Designing a nanobody against a PTS EIIA type-1 domain-containing protein

The starting design is a 112-residue nanobody set against a PTS EIIA type-1 domain-containing protein from Mycoplasmatota. All structures and binding outcomes here are computed, not measured.

Target sequence: MLLSFKKPIEGTYLDITHAKDDVFSQKLLGPGFVVKPINPQIVSPIYGKIKMIYPTHHAIAISNDEVDILIHVGLNETLRNPSYFKLHVSLHDEVKQGDLLLELLIKDLELKEQDLSTPVVFVQKKDFKILETNHDILTLDIKD

Starting nanobody: EVQLVESGGGLVQAGGSLRLSCVASGISLSEMLAAWYRQPPGNERDWVATILDSFTNYADSVKGRFTVSRDNAKNTLYLQMNSLEPEDTATYYCWDRWNRIWGQGTLVTVSS

This is the structural model for those sequences.
Amino acid sequence: MLLSFKKPIEGTYLDITHAKDDVFSQKLLGPGFVVKPINPQIVSPIYGKIKMIYPTHHAIAISNDEVDILIHVGLNETLRNPSYFKLHVSLHDEVKQGDLLLELLIKDLELKEQDLSTPVVFVQKKDFKILETNHDILTLDIKD
Amino acid sequence: EVQLVESGGGLVQAGGSLRLSCVASGISLSEMLAAWYRQPPGNERDWVATILDSFTNYADSVKGRFTVSRDNAKNTLYLQMNSLEPEDTATYYCWDRWNRIWGQGTLVTVSS
Repeated sequence: MLLSFKKPIEGTYLDITHAKDDVFSQKLLGPGFVVKPINPQIVSPIYGKIKMIYPTHHAIAISNDEVDILIHVGLNETLRNPSYFKLHVSLHDEVKQGDLLLELLIKDLELKEQDLSTPVVFVQKKDFKILETNHDILTLDIKD
Repeated sequence: EVQLVESGGGLVQAGGSLRLSCVASGISLSEMLAAWYRQPPGNERDWVATILDSFTNYADSVKGRFTVSRDNAKNTLYLQMNSLEPEDTATYYCWDRWNRIWGQGTLVTVSS
């Protein structure tokens, strides 16, 4: 299926197989990206609804009729604390592509010294291809 | 101390069903990224299924036959196994990503 996808985080995007964590790099939740962020803002990659906000606020999922997209900030246990995050949305909210979802409170995390590698996962999908890039908007072909 | 204890393994005929349990203590299931793995005799440990909150994913070899679920009130993770085949014979383990701990395993033997 074709998906209009806004890069939800400013940073360096690699295929998820480069994540330094076996759950994500082996695609045990699905294919996607791992991002090394340079800014604290996380925005919605799609038009959809907030399907999940993890109790520790480090993970959030946005869904439409065709895909669930999981954004999981960080790969270590130190980020499992809701005080490090500011939520701008609630569960079941409707969001537009580009709406602010989550913000890292970097004063508490010393962003430069923390590994904030962030998986962005197409849950339960098999693969994807980037067909086109226009600035920070990607056209993806998502495979079941 | 975080502990995972699997149970429900046993001998079952091909085509049969079995439900495995994994009881967690020292951590709430609602905070787990958990998985089921299995180790066939003489082989490496293979991934079976992953669960995070309401999201699940399955290995292709078990998709449609196995279902992972949980009961938060009992702090228990389940693996429902249907249409069992001899190739499903293995020791089954639950695993918690955050604490990187394994249960002791429960043996499932599927006879032809």

Numbering runs sequentially along each chain rather than by an antibody scheme. The binder's CDR1 backbone hydrogen-bonds to target Tyr54. CDR2 covers a largely nonpolar surface that includes target Leu29, Met52, Ala61, Leu70 and Val123, while CDR3 meets Asp21, Val23, His72 and Arg80. From the framework, Trp47 rests on target Leu28 and Asp60 pairs with target Lys126.

1. What happens when F55M in CDR2 is combined with R97L in CDR3? The result is a poorer predicted binder, so the start remains the working design. Binder Phe55 originally lies against target Lys51, Met52, Ala61, Asp68 and Val123, and Arg97 forms a salt bridge with target Asp21. Losing the ring or the charge could matter, but the new complex is too uncertain to show its contacts.

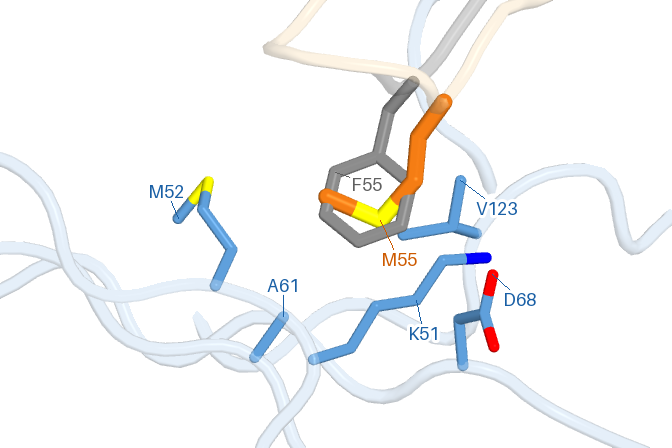
F55M beside target Lys51, Met52, Ala61, Asp68 and Val123, with the old side chain gray, the new one orange and target residues blue. Dashes in these pictures mark polar contacts in a single prediction; some don't hold up in repeat predictions, and the text doesn't count them.

2. What does S54V do in CDR2? It is predicted to strengthen binding and enters the working design. The serine has no lasting contact, and the valine only grazes target Lys51. Elsewhere, the backbone of binder Ser30 gains a hydrogen bond to target Tyr54, and Glu31 gains a salt bridge and a backbone hydrogen bond with target Arg80. Valine may therefore act indirectly, by influencing how the loops settle.

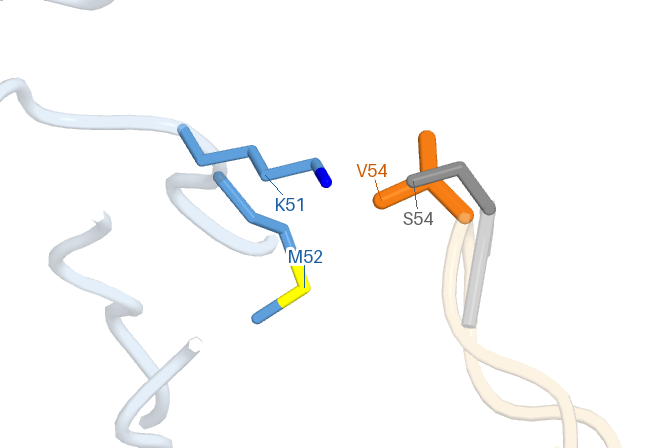
S54V with target Lys51 and Met52.

3. How does the binder respond to I27V in CDR1 with R97K? Predicted binding is about the same, and neither change is kept. Shortening binder residue 27 removes only a faint touch on target Arg80. Lys97 lacks arginine's hydrogen bond to the backbone of target Leu75 but still pairs with Asp21 and rests on Val23, suggesting that either positive side chain can serve.

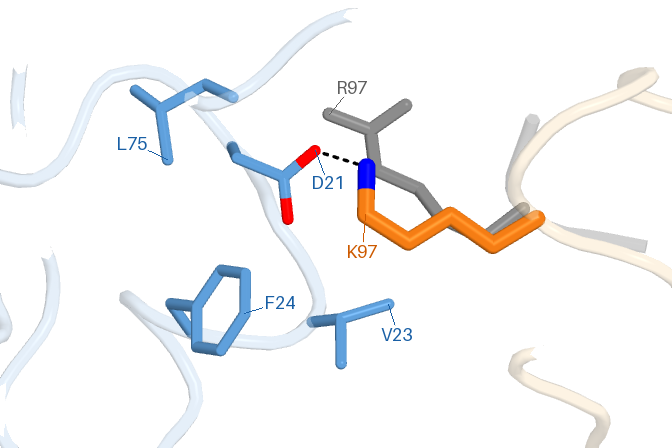
R97K with target Asp21, Val23, Phe24 and Leu75.

4. What if R97K comes with F55L? This is a far better predicted binder, and both changes are carried forward. Binder Leu55 keeps most of phenylalanine's neighbors but exchanges target Asp68 for Leu70, plausibly a better partner for a hydrocarbon side chain. Lys97 retains the Asp21 salt bridge and, here, the bond to Leu75. Binder Trp98 adds contact with target Asn76 and Glu77, while Leu52 leaves target Leu29. Design 3 points toward leucine as the main cause, though F55L is not tested alone.

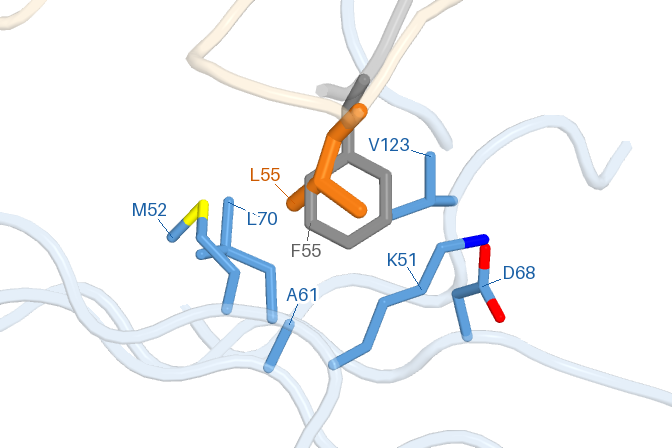
F55L among target Lys51, Met52, Ala61, Asp68, Leu70 and Val123.

5. What comes of L33F in CDR1 together with W98Y in CDR3? The pair is predicted to strengthen binding and joins the working design. Where binder Leu33 reaches only target Val23, phenylalanine also meets Phe24 and Leu29. At binder position 98, tryptophan lies against target His72, Asn76, Glu77 and Arg80, whereas tyrosine contacts Tyr54, His58 and Arg80 and hydrogen-bonds to His58 and His72. Fuller nonpolar packing, the new polar bonds or both may outweigh the hydrogen bonds lost from binder Glu31 to Arg80 and from Lys97 to Leu75.

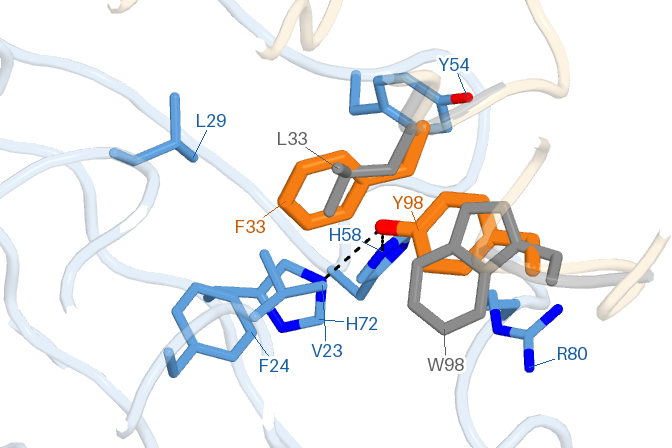
W98Y and L33F with target Val23, Phe24, Leu29, Tyr54, His58, His72 and Arg80.

6. Does S30T in CDR1 make a difference? Predicted binding holds level, and serine stays. Either residue hydrogen-bonds to target Tyr54 through its backbone, which probably explains why an added methyl group matters so little.

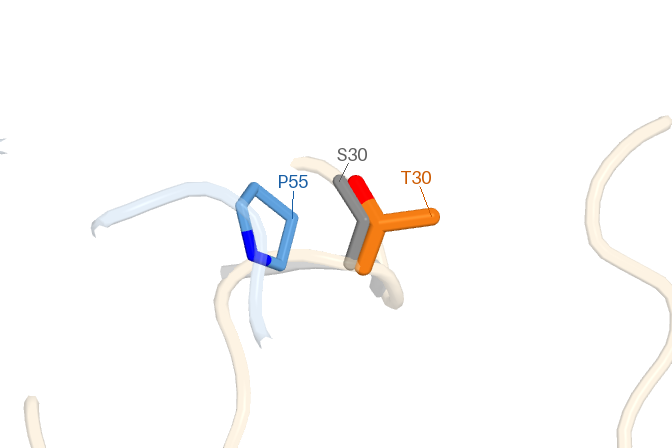
S30T near target Pro55.

7. What is the effect of adding a hydroxyl through F33Y? It is predicted to weaken binding greatly, so the working design keeps Phe33. Both rings sit against target Val23, Phe24 and Leu29, and the contacts alone do not explain the drop. One possibility is that the hydroxyl gives up water in this oily patch without finding a hydrogen-bond partner.

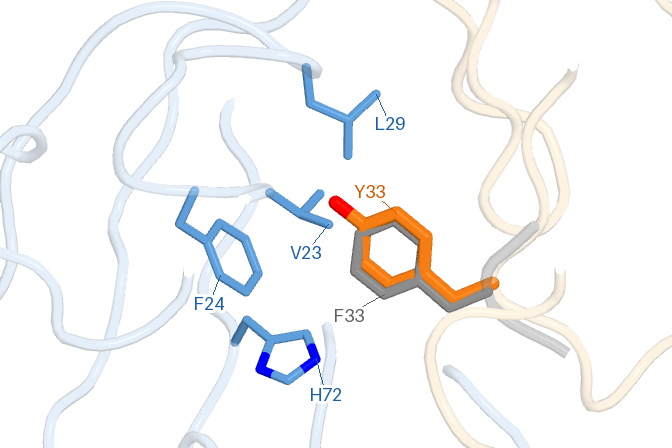
F33Y with target Val23, Phe24, Leu29 and His72.

8. How do L55E and Y98R fare together? They make a far poorer predicted binder and are dropped. The nanobody cannot be placed reliably, so only the old contacts offer clues. Glutamate would bring a negative charge to leucine's mostly nonpolar site, close to target Asp68. Arginine would replace tyrosine's bonds to the target histidines with a positive charge near Arg80. Either could be costly.

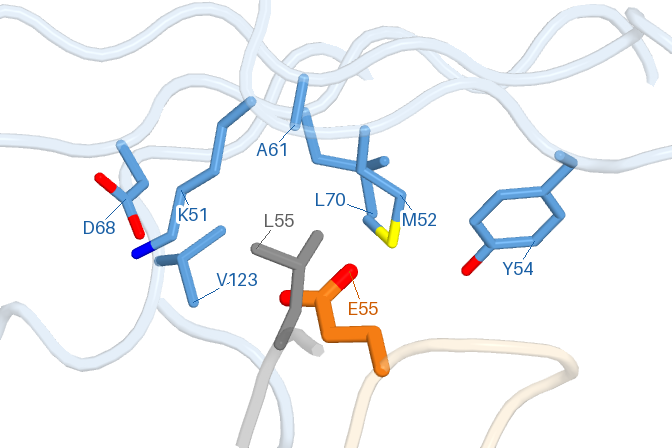
L55E with target Lys51, Met52, Tyr54, Ala61, Asp68, Leu70 and Val123.

9. What about S30F paired with Y98W? Binding is predicted to weaken, and the working design stands. Binder Phe30 keeps the backbone bond to target Tyr54 and adds contact with Pro55. Trp98 leans on target His72, Asn76 and Arg80 but lacks tyrosine's hydrogen bonds to His58 and His72. That loss may outweigh the gains, which include binder Val54 reaching target Met52, although Phe30 could share the blame.

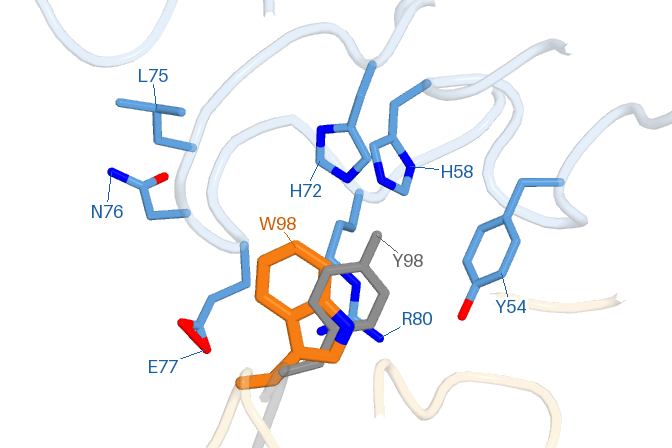
Y98W with target Tyr54, His58, His72, Asn76 and Arg80.

10. What happens if F33L and L55F restore the starting residues at those positions? The design is a poorer predicted binder and is set aside. Binder Leu33 holds target Val23 but lets go of Phe24 and Leu29, while Phe55 trades target Leu70 for Asp68. Both changes undo nonpolar contacts gained earlier, a likely reason for the decline, but their shares cannot be separated.

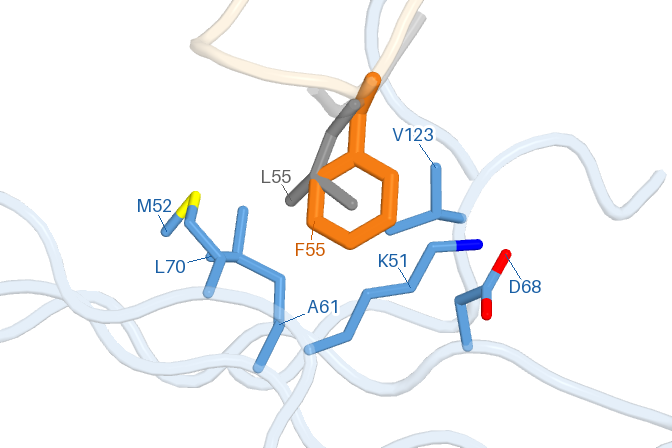
L55F among target Lys51, Met52, Ala61, Asp68, Leu70 and Val123.

11. How does a branched side chain, introduced by F33I, compare with the ring? It gives a poorer predicted binder, so Phe33 remains. Isoleucine only skims target Phe24, Tyr54 and His72, in place of steady packing against Val23, Phe24 and Leu29. Binder Tyr98 also stops packing against target His58, though Glu31 and Lys97 regain their earlier hydrogen bonds. Being nonpolar is apparently not enough at position 33, where size and shape also seem to count.

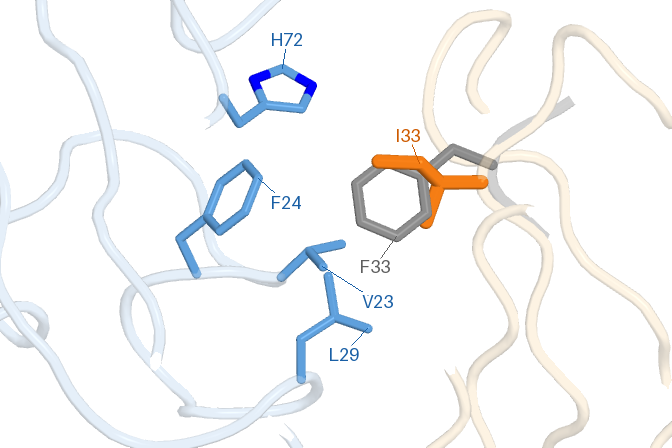
F33I with target Val23, Phe24, Leu29 and His72.

12. Where do E31I and F33M lead? Together they are predicted to weaken binding, and neither is adopted. Binder Ile31 preserves the backbone bond to target Tyr54 and picks up Pro55. Met33 reaches target Phe24 and Leu29 but misses Val23. A flexible chain may cover this patch less well than a flat ring, though removing the charge at position 31 could also contribute.

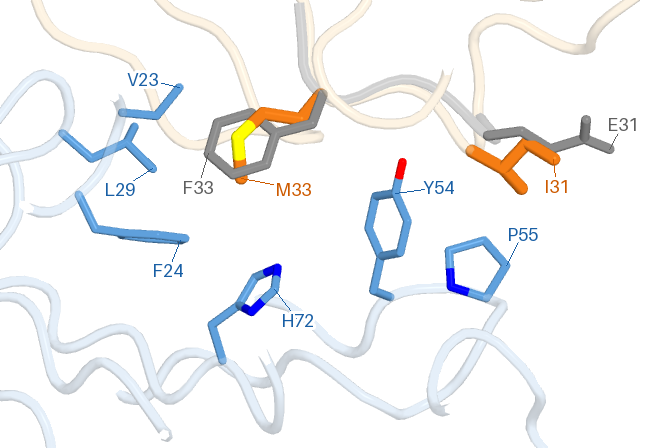
F33M and E31I with target Val23, Phe24, Leu29, Tyr54, Pro55 and His72.

13. What do the neighboring changes L55R and T56L do? They yield a far poorer predicted binder, leaving the working design as it is. Binder Arg55 forms a salt bridge with target Asp68 but loses Lys51 and Leu70. Leu56 makes only glancing contact where threonine hydrogen-bonds to target Gln124, and binder Asn57 shifts its hydrogen bond from the backbone of target Leu28 to that of Lys27. The salt bridge may not repay the cost of placing a charge on a mostly nonpolar surface.

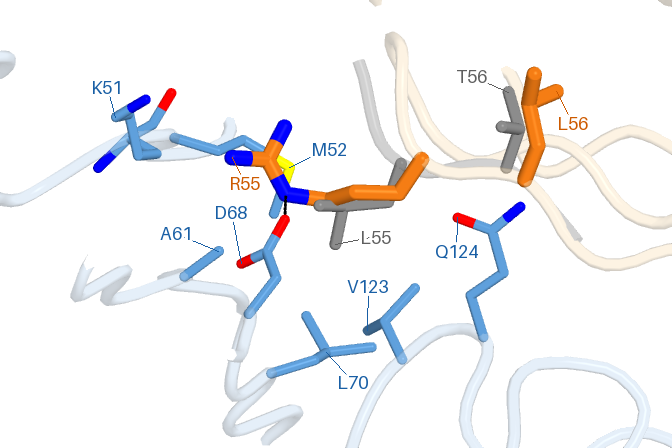
L55R and T56L with target Lys51, Met52, Ala61, Asp68, Leu70, Val123 and Gln124.

14. How does CDR2 take T56P? Predicted binding hardly moves, and threonine is retained. Proline gives up the hydrogen bonds to target Gln124 and merely brushes it, Leu29 and Val123. Binder Asn57 gains a bond to the backbone of target Lys27, and Leu55 swaps target Met52 for Asp68. The Gln124 bonds thus look dispensable or replaceable, which casts suspicion on Arg55 in design 13.

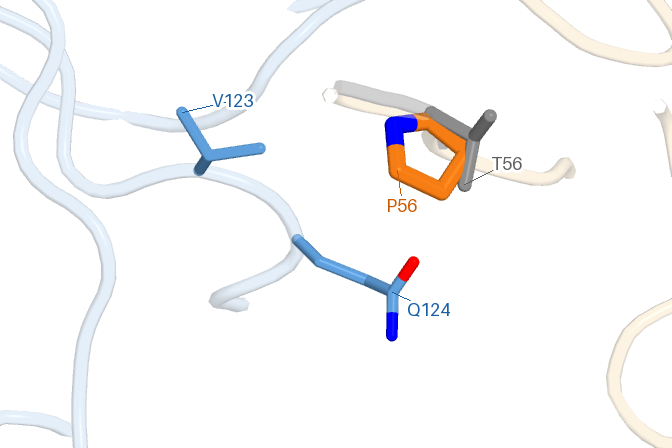
T56P beside target Val123 and Gln124.

15. What results from S30T with T56K? The design is a comparable predicted binder, and neither change is carried forward. Binder Thr30 maintains the backbone bond to target Tyr54. Lys56 loses threonine's bonds to target Gln124 and touches the surface only lightly, again suggesting a tolerant position.

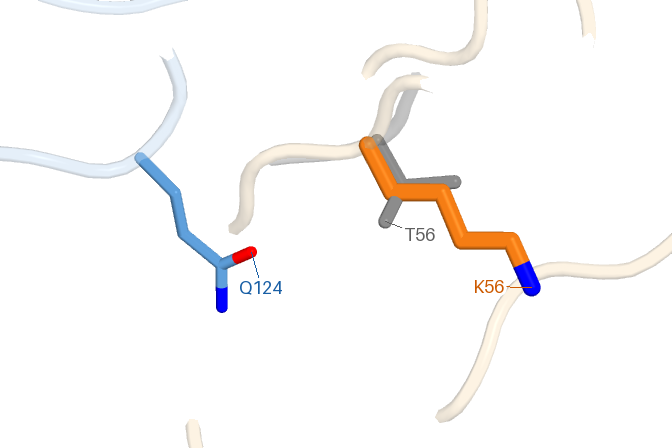
T56K beside target Gln124.

The best design overall is design 5, a far better predicted binder than the start, with a confidently modelled interface. It carries L33F, S54V, F55L, R97K and W98Y.

Final nanobody: EVQLVESGGGLVQAGGSLRLSCVASGISLSEMFAAWYRQPPGNERDWVATILDVLTNYADSVKGRFTVSRDNAKNTLYLQMNSLEPEDTATYYCWDKYNRIWGQGTLVTVSS

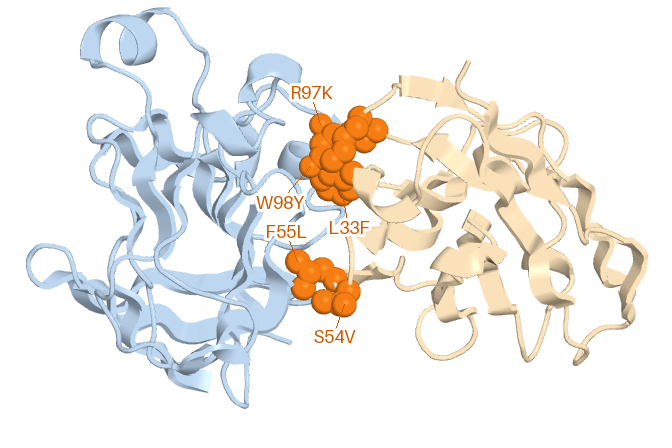
The whole final complex, with the target pale blue, the binder pale orange and side chains that differ from the start as orange spheres.

For this target, the predictions favor well-fitted nonpolar side chains flanked by specific polar contacts. The clearest preference is phenylalanine at binder position 33, against target Val23, Phe24 and Leu29, where tyrosine and isoleucine each fall short. Valine is preferred to serine at 54. On the evidence of paired changes, the predictions also favor leucine at 55 against target Met52, Ala61, Leu70 and Val123, tyrosine at 98 bonding to target His58 and His72, and a positive side chain at 97 facing target Asp21.

Binder position 30 accepts serine or threonine, and 56 tolerates proline or lysine, without predicted gain. The choices to avoid are a hydroxyl on the ring at 33, replacing that ring with an aliphatic chain and, less certainly, charged residues at 55 or 98.